Engineer: The surface this nanobody covers is a patch of strands, loops and a short helix on a DUF5753 domain-containing protein from Frigoribacterium, possibly just one domain of it.

Target: MSSMESLESQVRALGLGHLNYVIGDPEASKPYALVIAKKAEIWTTFFVDERGLVEEQSVRTYGDQEAASADFIRLLRNMARIAEIDAELAARRRAAGQS

Starting nanobody: DVQLVESGGGLVQPGGSLRLSCAASESTIRILAMAWYRQGPGEQRELVAVINSDGSANYADSVKGRFTISRDNAKNMVYLLMSNLRPEDTAVYYCNRPLRTPWGQGTQVTVSS

The predicted pose of the binder on its target:
């Protein structure tokens, strides 16, 4: 089983398979996706913006696949957490009359 | 757009050292990961080193232990210190963002006795 197949399985086992991500395509342009890929021997993660372009501030590189995969999962969990926080804040704004 | 200018290349003997510089036109480079690539004669472009915005660095296996990437955000500079150079390190070296194309003009490094 390749390490990328293992990462996909791990993401799904953690209940994160519904999030917007791409594994293994360094040329990914799927809007709003978190991407993990190997580009020119170096592992990278990056976010794709609404236009399908790499958000350059988000680019991070890693010395090996294990480090990249661990951070990719951490970033996916952060995406899920942010969605929960945003939902909570929106509910608080409605209750407080803020817009 | 950020303009990037590479410099510091030259002719050096095997085992020698050389420091390449990458000057950025704007301070926005400070929040970006930055990279050095190289392309040898008749070869494909190769990513050799990346420095993340937090200063952590990663290297291609072919240069680990011999090359050091660094940044000076006050001067909008990125550097590549190359040590223990080998003939196979002969290439045009390019500074760019890790996922960005096209390349700048580059700086030639030639390792020959």
């Amino acid at each position: 089983m390749s390490s990328m197949e293992s990462l996909e399985s791990q993401v799904r086992a953690l209940g994160l398979g519904h999030l917007n991500y791409v594994i293994g395509d360094p040329e990914a342009s799927k809007p709003y996706a978190l991407v993990i890929a190997k580009k020119a021997e170096i592992w990278t993660t990056f976010f794709v913006d609404e236009r399908g372009l790499v958000e350059e501030q988000s680019v991070r590189t890693y010395g090996d696949q294990e480090a990249a995969s661990a951070d990719f999962i951490r970033l996916l969990r952060n995406m899920a957490r942010i969605a929960e926080i945003d939902a909570e804040l929106a509910a608080r704004r409605r209750a407080a009359g803020q817009s | 757009d950020v303009q990037l200018v590479e410099s510091g290349g030259g002719l050096v003997q095997p085992g020698g050292s050389l420091r390449l510089s990458c000057a950025a036109s704007e301070s926005t480079i400070r929040i970006l990961a930055m990279a050095w690539y190289r392309q040898g004669p008749g070869e494909q472009r190769e990513l050799v080193a990346v420095i993340n915005s937090d200063g952590s660095a990663n290297y291609a296996d072919s240069v680990k232990g011999r090359f050091t990437i660094s940044r000076d955000n006050a001067k909008n500079m990125v550097y590549l210190l190359m040590s223990n150079l080998r003939p196979e390190d002969t290439a045009v070296y390019y500074c760019n963002r890790p996922l960005r194309t096209p390349w700048g003009q580059g700086t030639q490094v030639t390792v020959s006795s």

Analyst: Numbering is sequential along each chain, without an antibody scheme. All structures and binding effects here come from computation, not measurement. Each step is compared with the parent, the best design so far.

Engineer: Is the nanobody's Ala33Val variant predicted to bind better, worse or the same?

Analyst: Much worse. Ala33 in CDR1 rests against the target's Val59, and with valine no reliable complex emerges. The branched side chain may crowd this parent's interface.

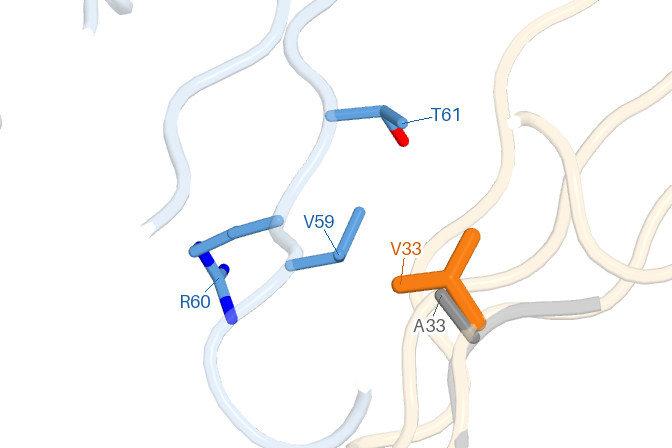
Ala33Val near target Val59, Arg60 and Thr61, with the old side chain gray, the new one orange and target residues blue. Each close-up shows one of several predicted models, with close polar atoms joined by dashes; the text counts only contacts that most of the models share.

Engineer: Is predicted binding lower or higher after Ser56His?

Analyst: Lower. Both side chains at this CDR2 position only graze the target's Arg60, so the contacts don't explain the drop.

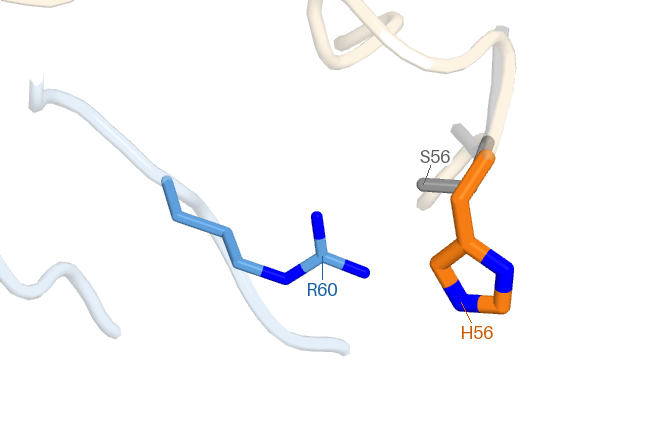
Ser56His beside target Arg60.

Engineer: Do Asn58Gly, Arg97Ile and Pro98Glu together make modelled binding stronger or weaker?

Analyst: Far weaker, with no dependable placement. In CDR2, Asn58 hydrogen-bonds to the target's Thr61 and Gly63, which glycine has no side chain to do. In CDR3, Arg97 meets target Glu56 and Pro98 meets Val59. Any of these replacements could be responsible.

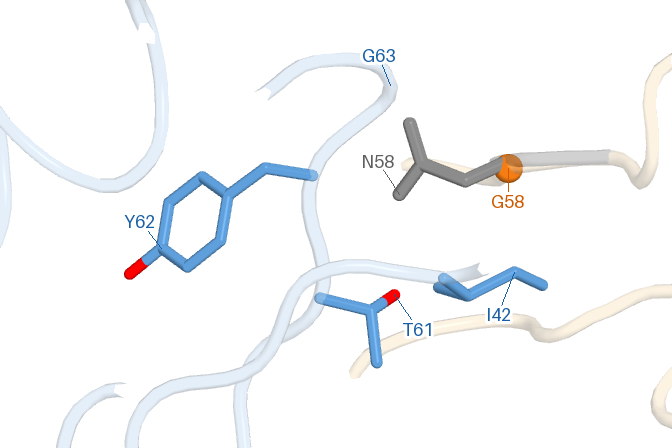
Asn58Gly overlaid on the parent's pose, near target Ile42, Thr61, Tyr62 and Gly63.

Engineer: If Val50Tyr were the only difference, would predicted binding remain the same?

Analyst: No, it would fall sharply. Val50 in CDR2 nestles against the target's Ile42 and Thr61. Tyrosine leaves the binding position uncertain, probably because its ring lacks room.

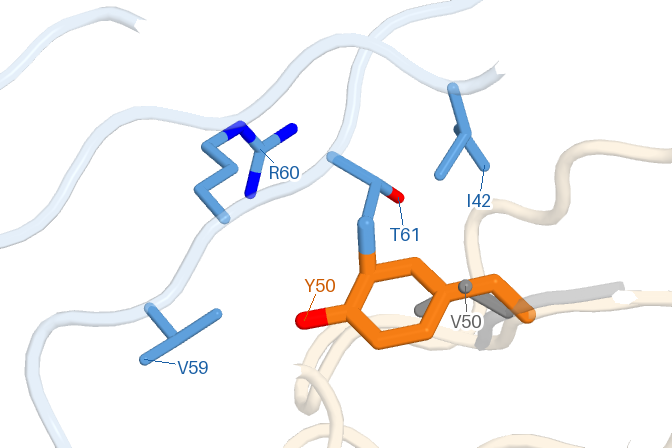
Val50Tyr near target Ile42, Val59, Arg60 and Thr61.

Engineer: Is Ile31Arg predicted to be better, worse or the same?

Analyst: Better, and it becomes the parent. Both residues at this CDR1 position lie against the target's Gln57. Arginine may suit that polar neighbour, though the unchanged contact leaves the reason open.

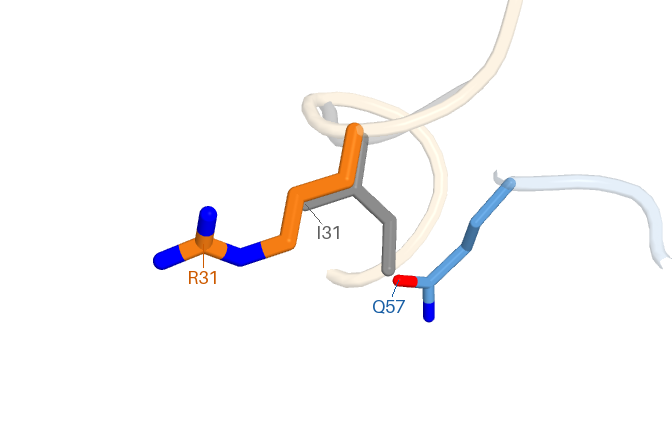
Ile31Arg beside target Gln57.

Engineer: Is computed binding lower or higher after Ser56Lys, Asn58Asp and Arg100Asn?

Analyst: Much lower, without a convincing complex. Besides altering peripheral Ser56, this removes Asn58's hydrogen-bond donor and the salt bridge from CDR3's Arg100 to the target's Glu56. The effects can't be separated.

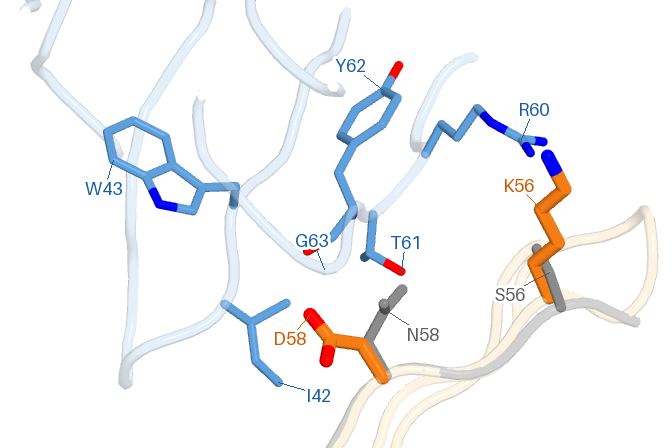
Asn58Asp and Ser56Lys overlaid on the parent's pose, near target Ile42, Trp43 and Arg60 through Gly63.

Engineer: And Asn58Thr alone: stronger or weaker?

Analyst: Far weaker, by prediction. Threonine still hydrogen-bonds to the target's Thr61 side chain, reaches Tyr62's backbone and touches Ile42. But asparagine's bonds to the Thr61 and Gly63 backbone disappear, suggesting that the amide's reach and geometry matter.

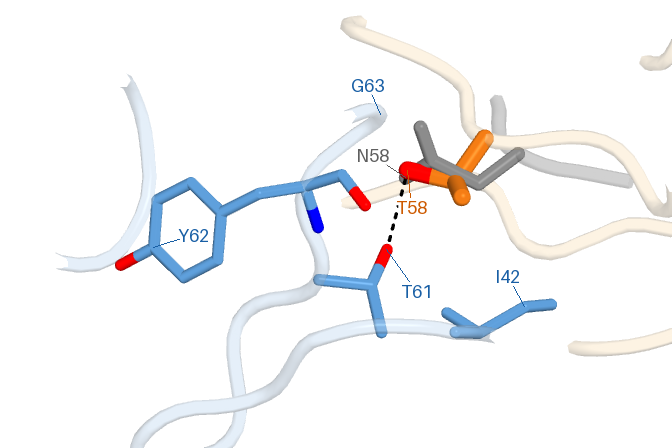
Asn58Thr near target Ile42, Thr61, Tyr62 and Gly63.

Engineer: With Asp54Ser, Asn58Lys and Tyr59Leu, all in CDR2, would modelled binding stay the same?

Analyst: No, it would drop steeply, with no trustworthy pose. Serine cannot keep Asp54's salt bridge to the target's Arg60, and lysine lacks Asn58's amide. Tyr59 has no lasting target contact. The polar losses are plausible causes, but neither is isolated.

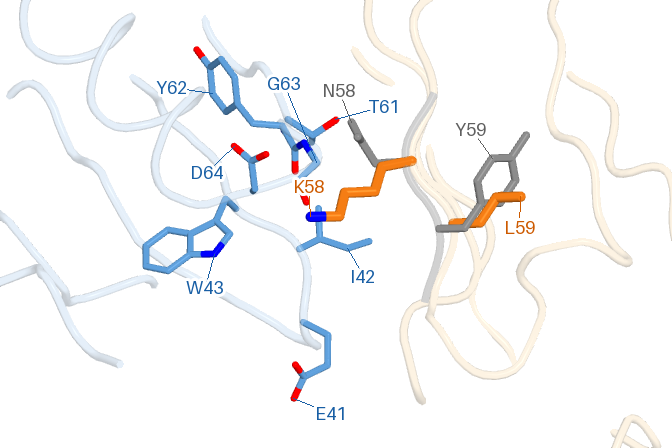
Asn58Lys and Tyr59Leu overlaid on the parent's pose, near target Glu41 through Trp43 and Thr61 through Asp64.

Engineer: On the Arg31 parent, is Ala33Val better, worse or the same?

Analyst: The prediction is much worse. Alanine still touches the target's Val59, and valine again leaves the complex unresolved, consistent with crowding.

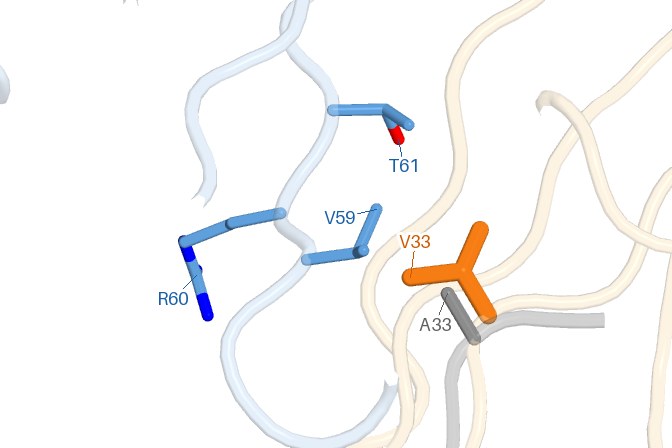
Ala33Val near target Val59, Arg60 and Thr61.

Engineer: Is predicted binding lower or higher after Arg100Phe?

Analyst: Much lower. Arginine pairs with the target's Glu56, whereas the ring only brushes it. The nanobody's Arg97 picks up a salt bridge to Glu56, evidently without compensating. A bulky nonpolar group may be poorly suited beside this acid.

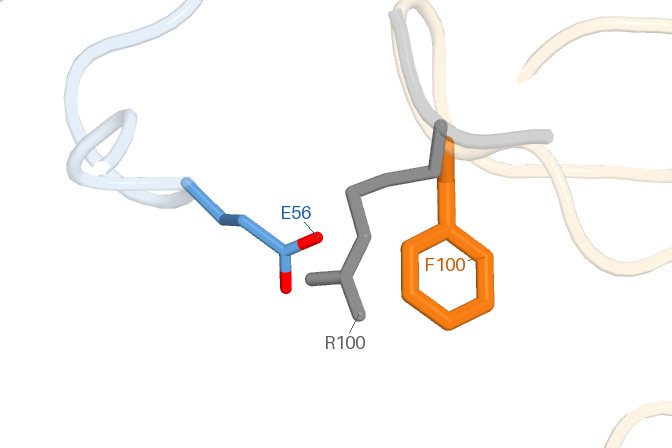
Arg100Phe beside target Glu56.

Engineer: Do Asn58Met, Leu99Tyr and Arg100Tyr give stronger or weaker modelled binding?

Analyst: Far weaker, and the placement is unreliable. Asn58's amide goes, and rings replace both Arg100 at the target's Glu56 and CDR3's Leu99, which touches target Phe46 and Val54. No single replacement can be blamed.

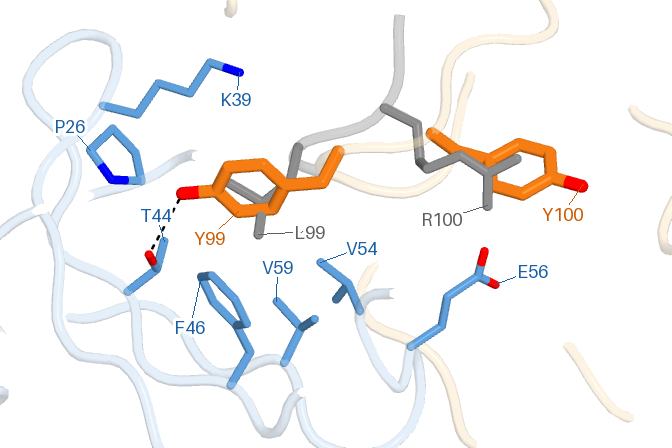
Leu99Tyr and Arg100Tyr near target Pro26, Lys39, Thr44, Phe46, Val54, Glu56 and Val59.

Engineer: If Leu99Phe were the only difference, would predicted binding remain the same?

Analyst: Yes, roughly, so the parent stays. The side chain trades the target's Phe46 and Val54 for Lys39 and Thr44, while the nanobody's Arg97 gains a salt bridge to Glu56. It looks like an even exchange.

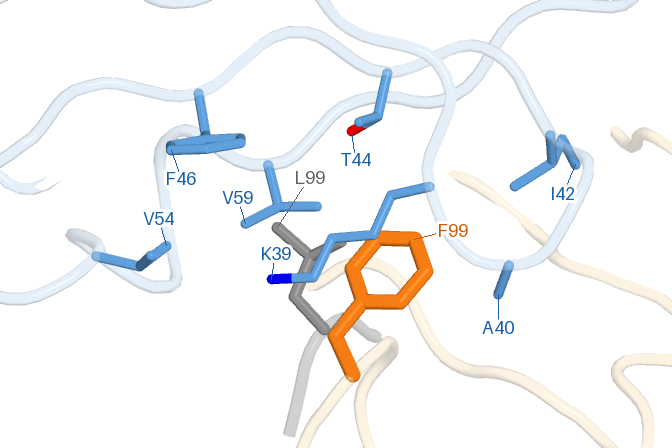
Leu99Phe near target Lys39, Ala40, Ile42, Thr44, Phe46, Val54 and Val59.

Engineer: Is Asn52Ser expected to be better, worse or the same?

Analyst: Much worse, with no settled complex. Asn52 in CDR2 lies against the target's Arg60 and hydrogen-bonds to Thr61's backbone and side chain. Serine is probably too short to do likewise.

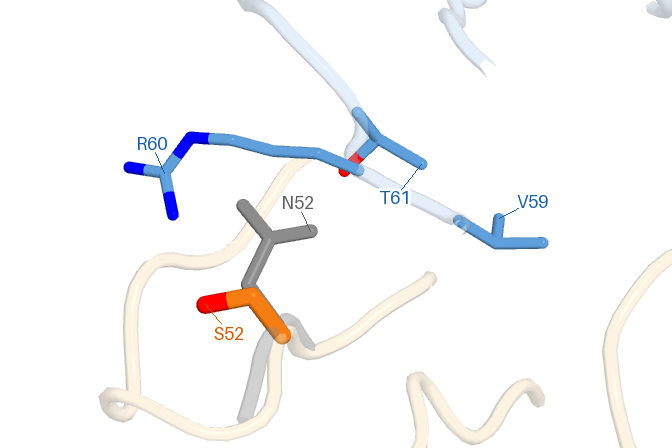
Asn52Ser overlaid on the parent's pose, near target Val59, Arg60 and Thr61.

Engineer: Is computed binding lower or higher after Ala33Val, Pro98Tyr and Leu99Phe?

Analyst: Higher, making this the parent. Where proline touched only the target's Val59, Tyr98 also reaches Thr61 and hydrogen-bonds to Thr44 and the Lys39 backbone. Phe99 keeps leucine's partners and adds Lys39, Thr44 and Val59, while Val33 stays against Val59. Elsewhere, Arg31 hydrogen-bonds to target Gln57, Asn58 touches Ile42 and Arg97 bridges to Glu56.

Alone, Val33 is predicted to be harmful and Phe99 neutral. Tyr98 may change how they fit, but the gain belongs to the combination.

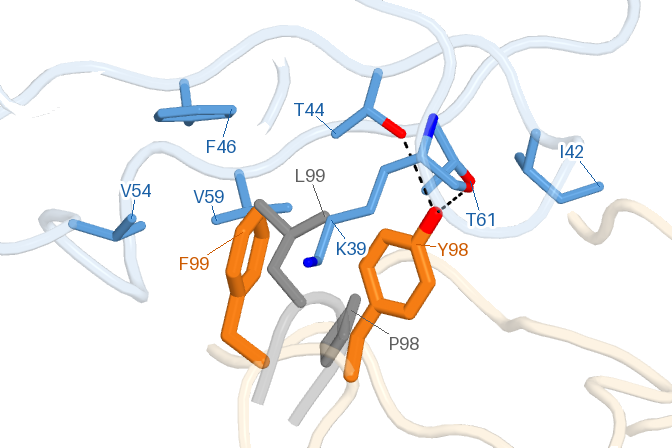
Leu99Phe and Pro98Tyr near target Lys39, Ile42, Thr44, Phe46, Val54, Val59 and Thr61.

Engineer: Does Arg100Gly make predicted binding stronger or weaker?

Analyst: Stronger, and it is carried forward. Arg100's salt bridge to the target's Glu56 goes, and glycine makes no lasting contact. Arg97 still pairs with Glu56, and Phe99 shifts from Thr44 to touch Glu56 too. Glycine may give this remodelled loop freedom to settle. Phenylalanine here would offer no such freedom, though its result comes from a different parent.

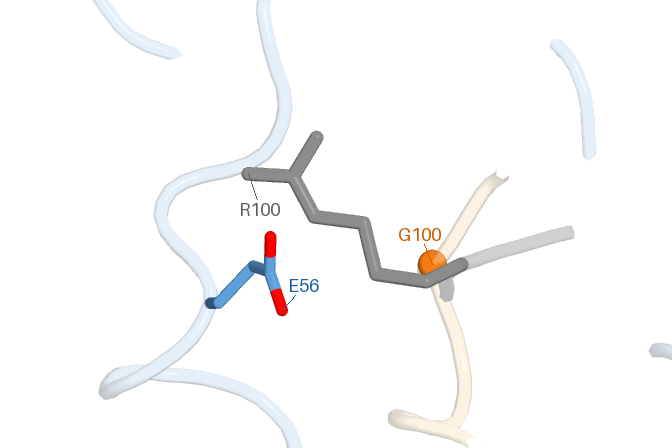
Arg100Gly beside target Glu56.

Engineer: With only Tyr98Gln changed, would modelled binding hold steady?

Analyst: No, it would decrease greatly, leaving no credible pose. Glutamine can form hydrogen bonds, but lacks the ring that lies across the target's Lys39, Thr44, Val59 and Thr61. Polarity alone seems insufficient.

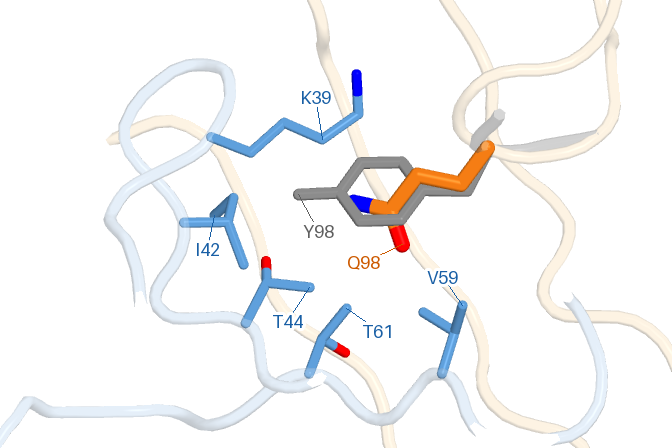
Tyr98Gln overlaid on the parent's pose, near target Lys39, Ile42, Thr44, Val59 and Thr61.

Engineer: Is Val50Leu predicted to be better, worse or the same?

Analyst: Much worse. Leucine keeps the target's Thr61 and adds Ile42, and Phe99 regains Thr44. However, Asn58 loses its bond to Thr61's backbone and Tyr98 leaves Val59. As with tyrosine here, extra bulk probably disturbs the fit.

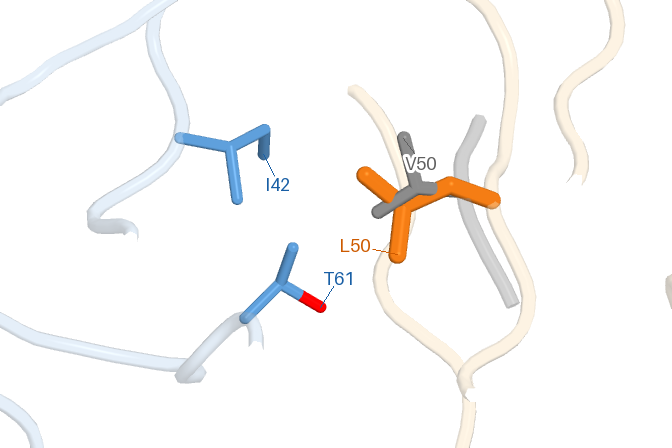
Val50Leu near target Ile42 and Thr61.

Engineer: Is computed binding lower or higher after Asn52Glu, Ser56Ala and Tyr98Trp?

Analyst: Much lower. Glu52 still bonds to the target's Thr61 and touches Arg60, which Ala56 no longer grazes. Trp98 adds Ile42 but loses tyrosine's hydrogen bonds. Asp54's salt bridge and Asn58's bond to Thr61's backbone also vanish. The polar losses probably outweigh the added contact, whichever replacement causes them.

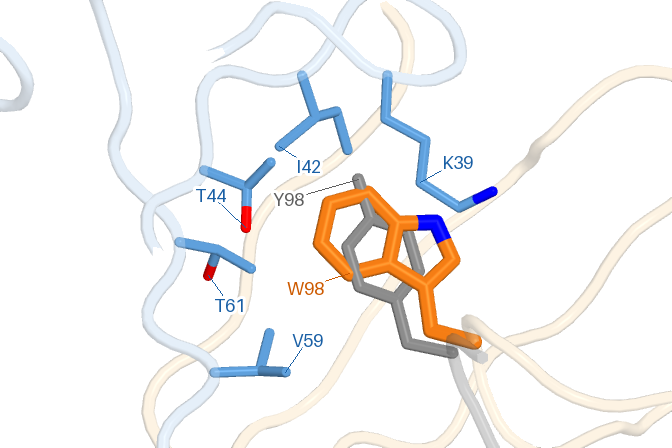
Tyr98Trp near target Lys39, Ile42, Thr44, Val59 and Thr61.

Engineer: With Asn52Ser, Asp54Gln and Ser56Tyr, is predicted binding stronger or weaker?

Analyst: Far weaker, with no clear docking position. The residue bonding to the target's Thr61 shortens, the charge facing Arg60 goes, and a ring arrives beside it. Asn52Ser might suffice, given its effect alone on an earlier parent.

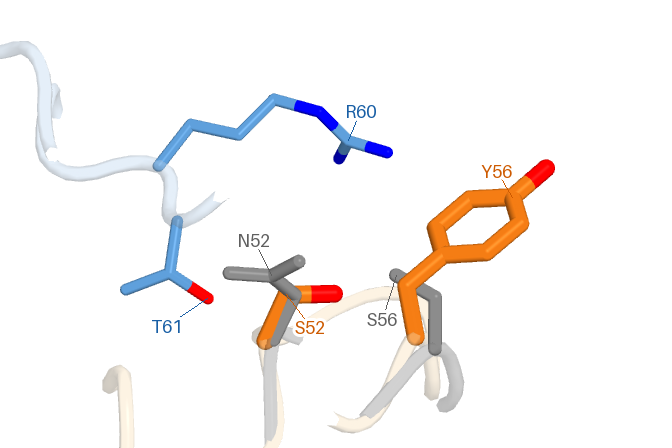
Asn52Ser and Ser56Tyr overlaid on the parent's pose, near target Arg60 and Thr61.

Engineer: Which design comes out best overall?

Analyst: The one carrying Ile31Arg, Ala33Val, Pro98Tyr, Leu99Phe and Arg100Gly. It is predicted to bind far better than the start, with a confidently modelled interface.

Final nanobody: DVQLVESGGGLVQPGGSLRLSCAASESTIRRLVMAWYRQGPGEQRELVAVINSDGSANYADSVKGRFTISRDNAKNMVYLLMSNLRPEDTAVYYCNRYFGTPWGQGTQVTVSS

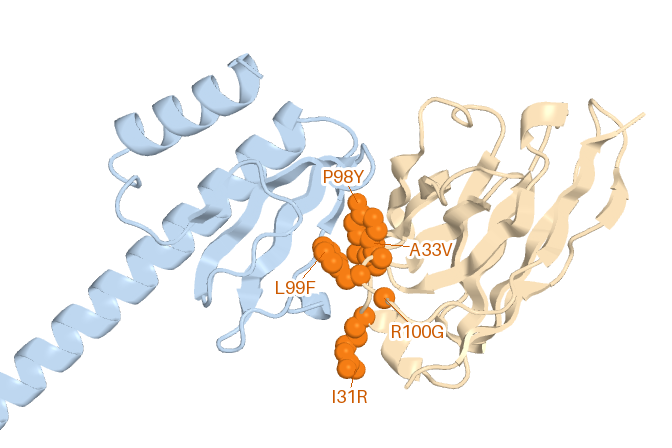
The final complex, with the target pale blue, the nanobody pale orange and side chains that differ from the start as orange spheres.

Engineer: What does this target want from a binder?

Analyst: The predictions favor asparagines at nanobody positions 52 and 58, bonding to the target's Thr61 and Gly63, with compact Val50 nearby. Asp54 pairs with target Arg60, and framework Leu47 covers Ala40 and Ile42, though neither is tested alone. Arg31 and Leu32 meet the target's short helix.

In CDR3 they favor Tyr98, supplying both a ring and a hydroxyl, and Phe99 over the target's Phe46, Val54 and Val59. With these in place, Val33 is tolerated and glycine is preferred at 100, leaving Arg97 to pair with target Glu56.

They disfavor extra bulk at nanobody position 50, histidine at 56, replacing either asparagine, glutamine at 98, and, with the original CDR3, valine at 33 or phenylalanine at 100.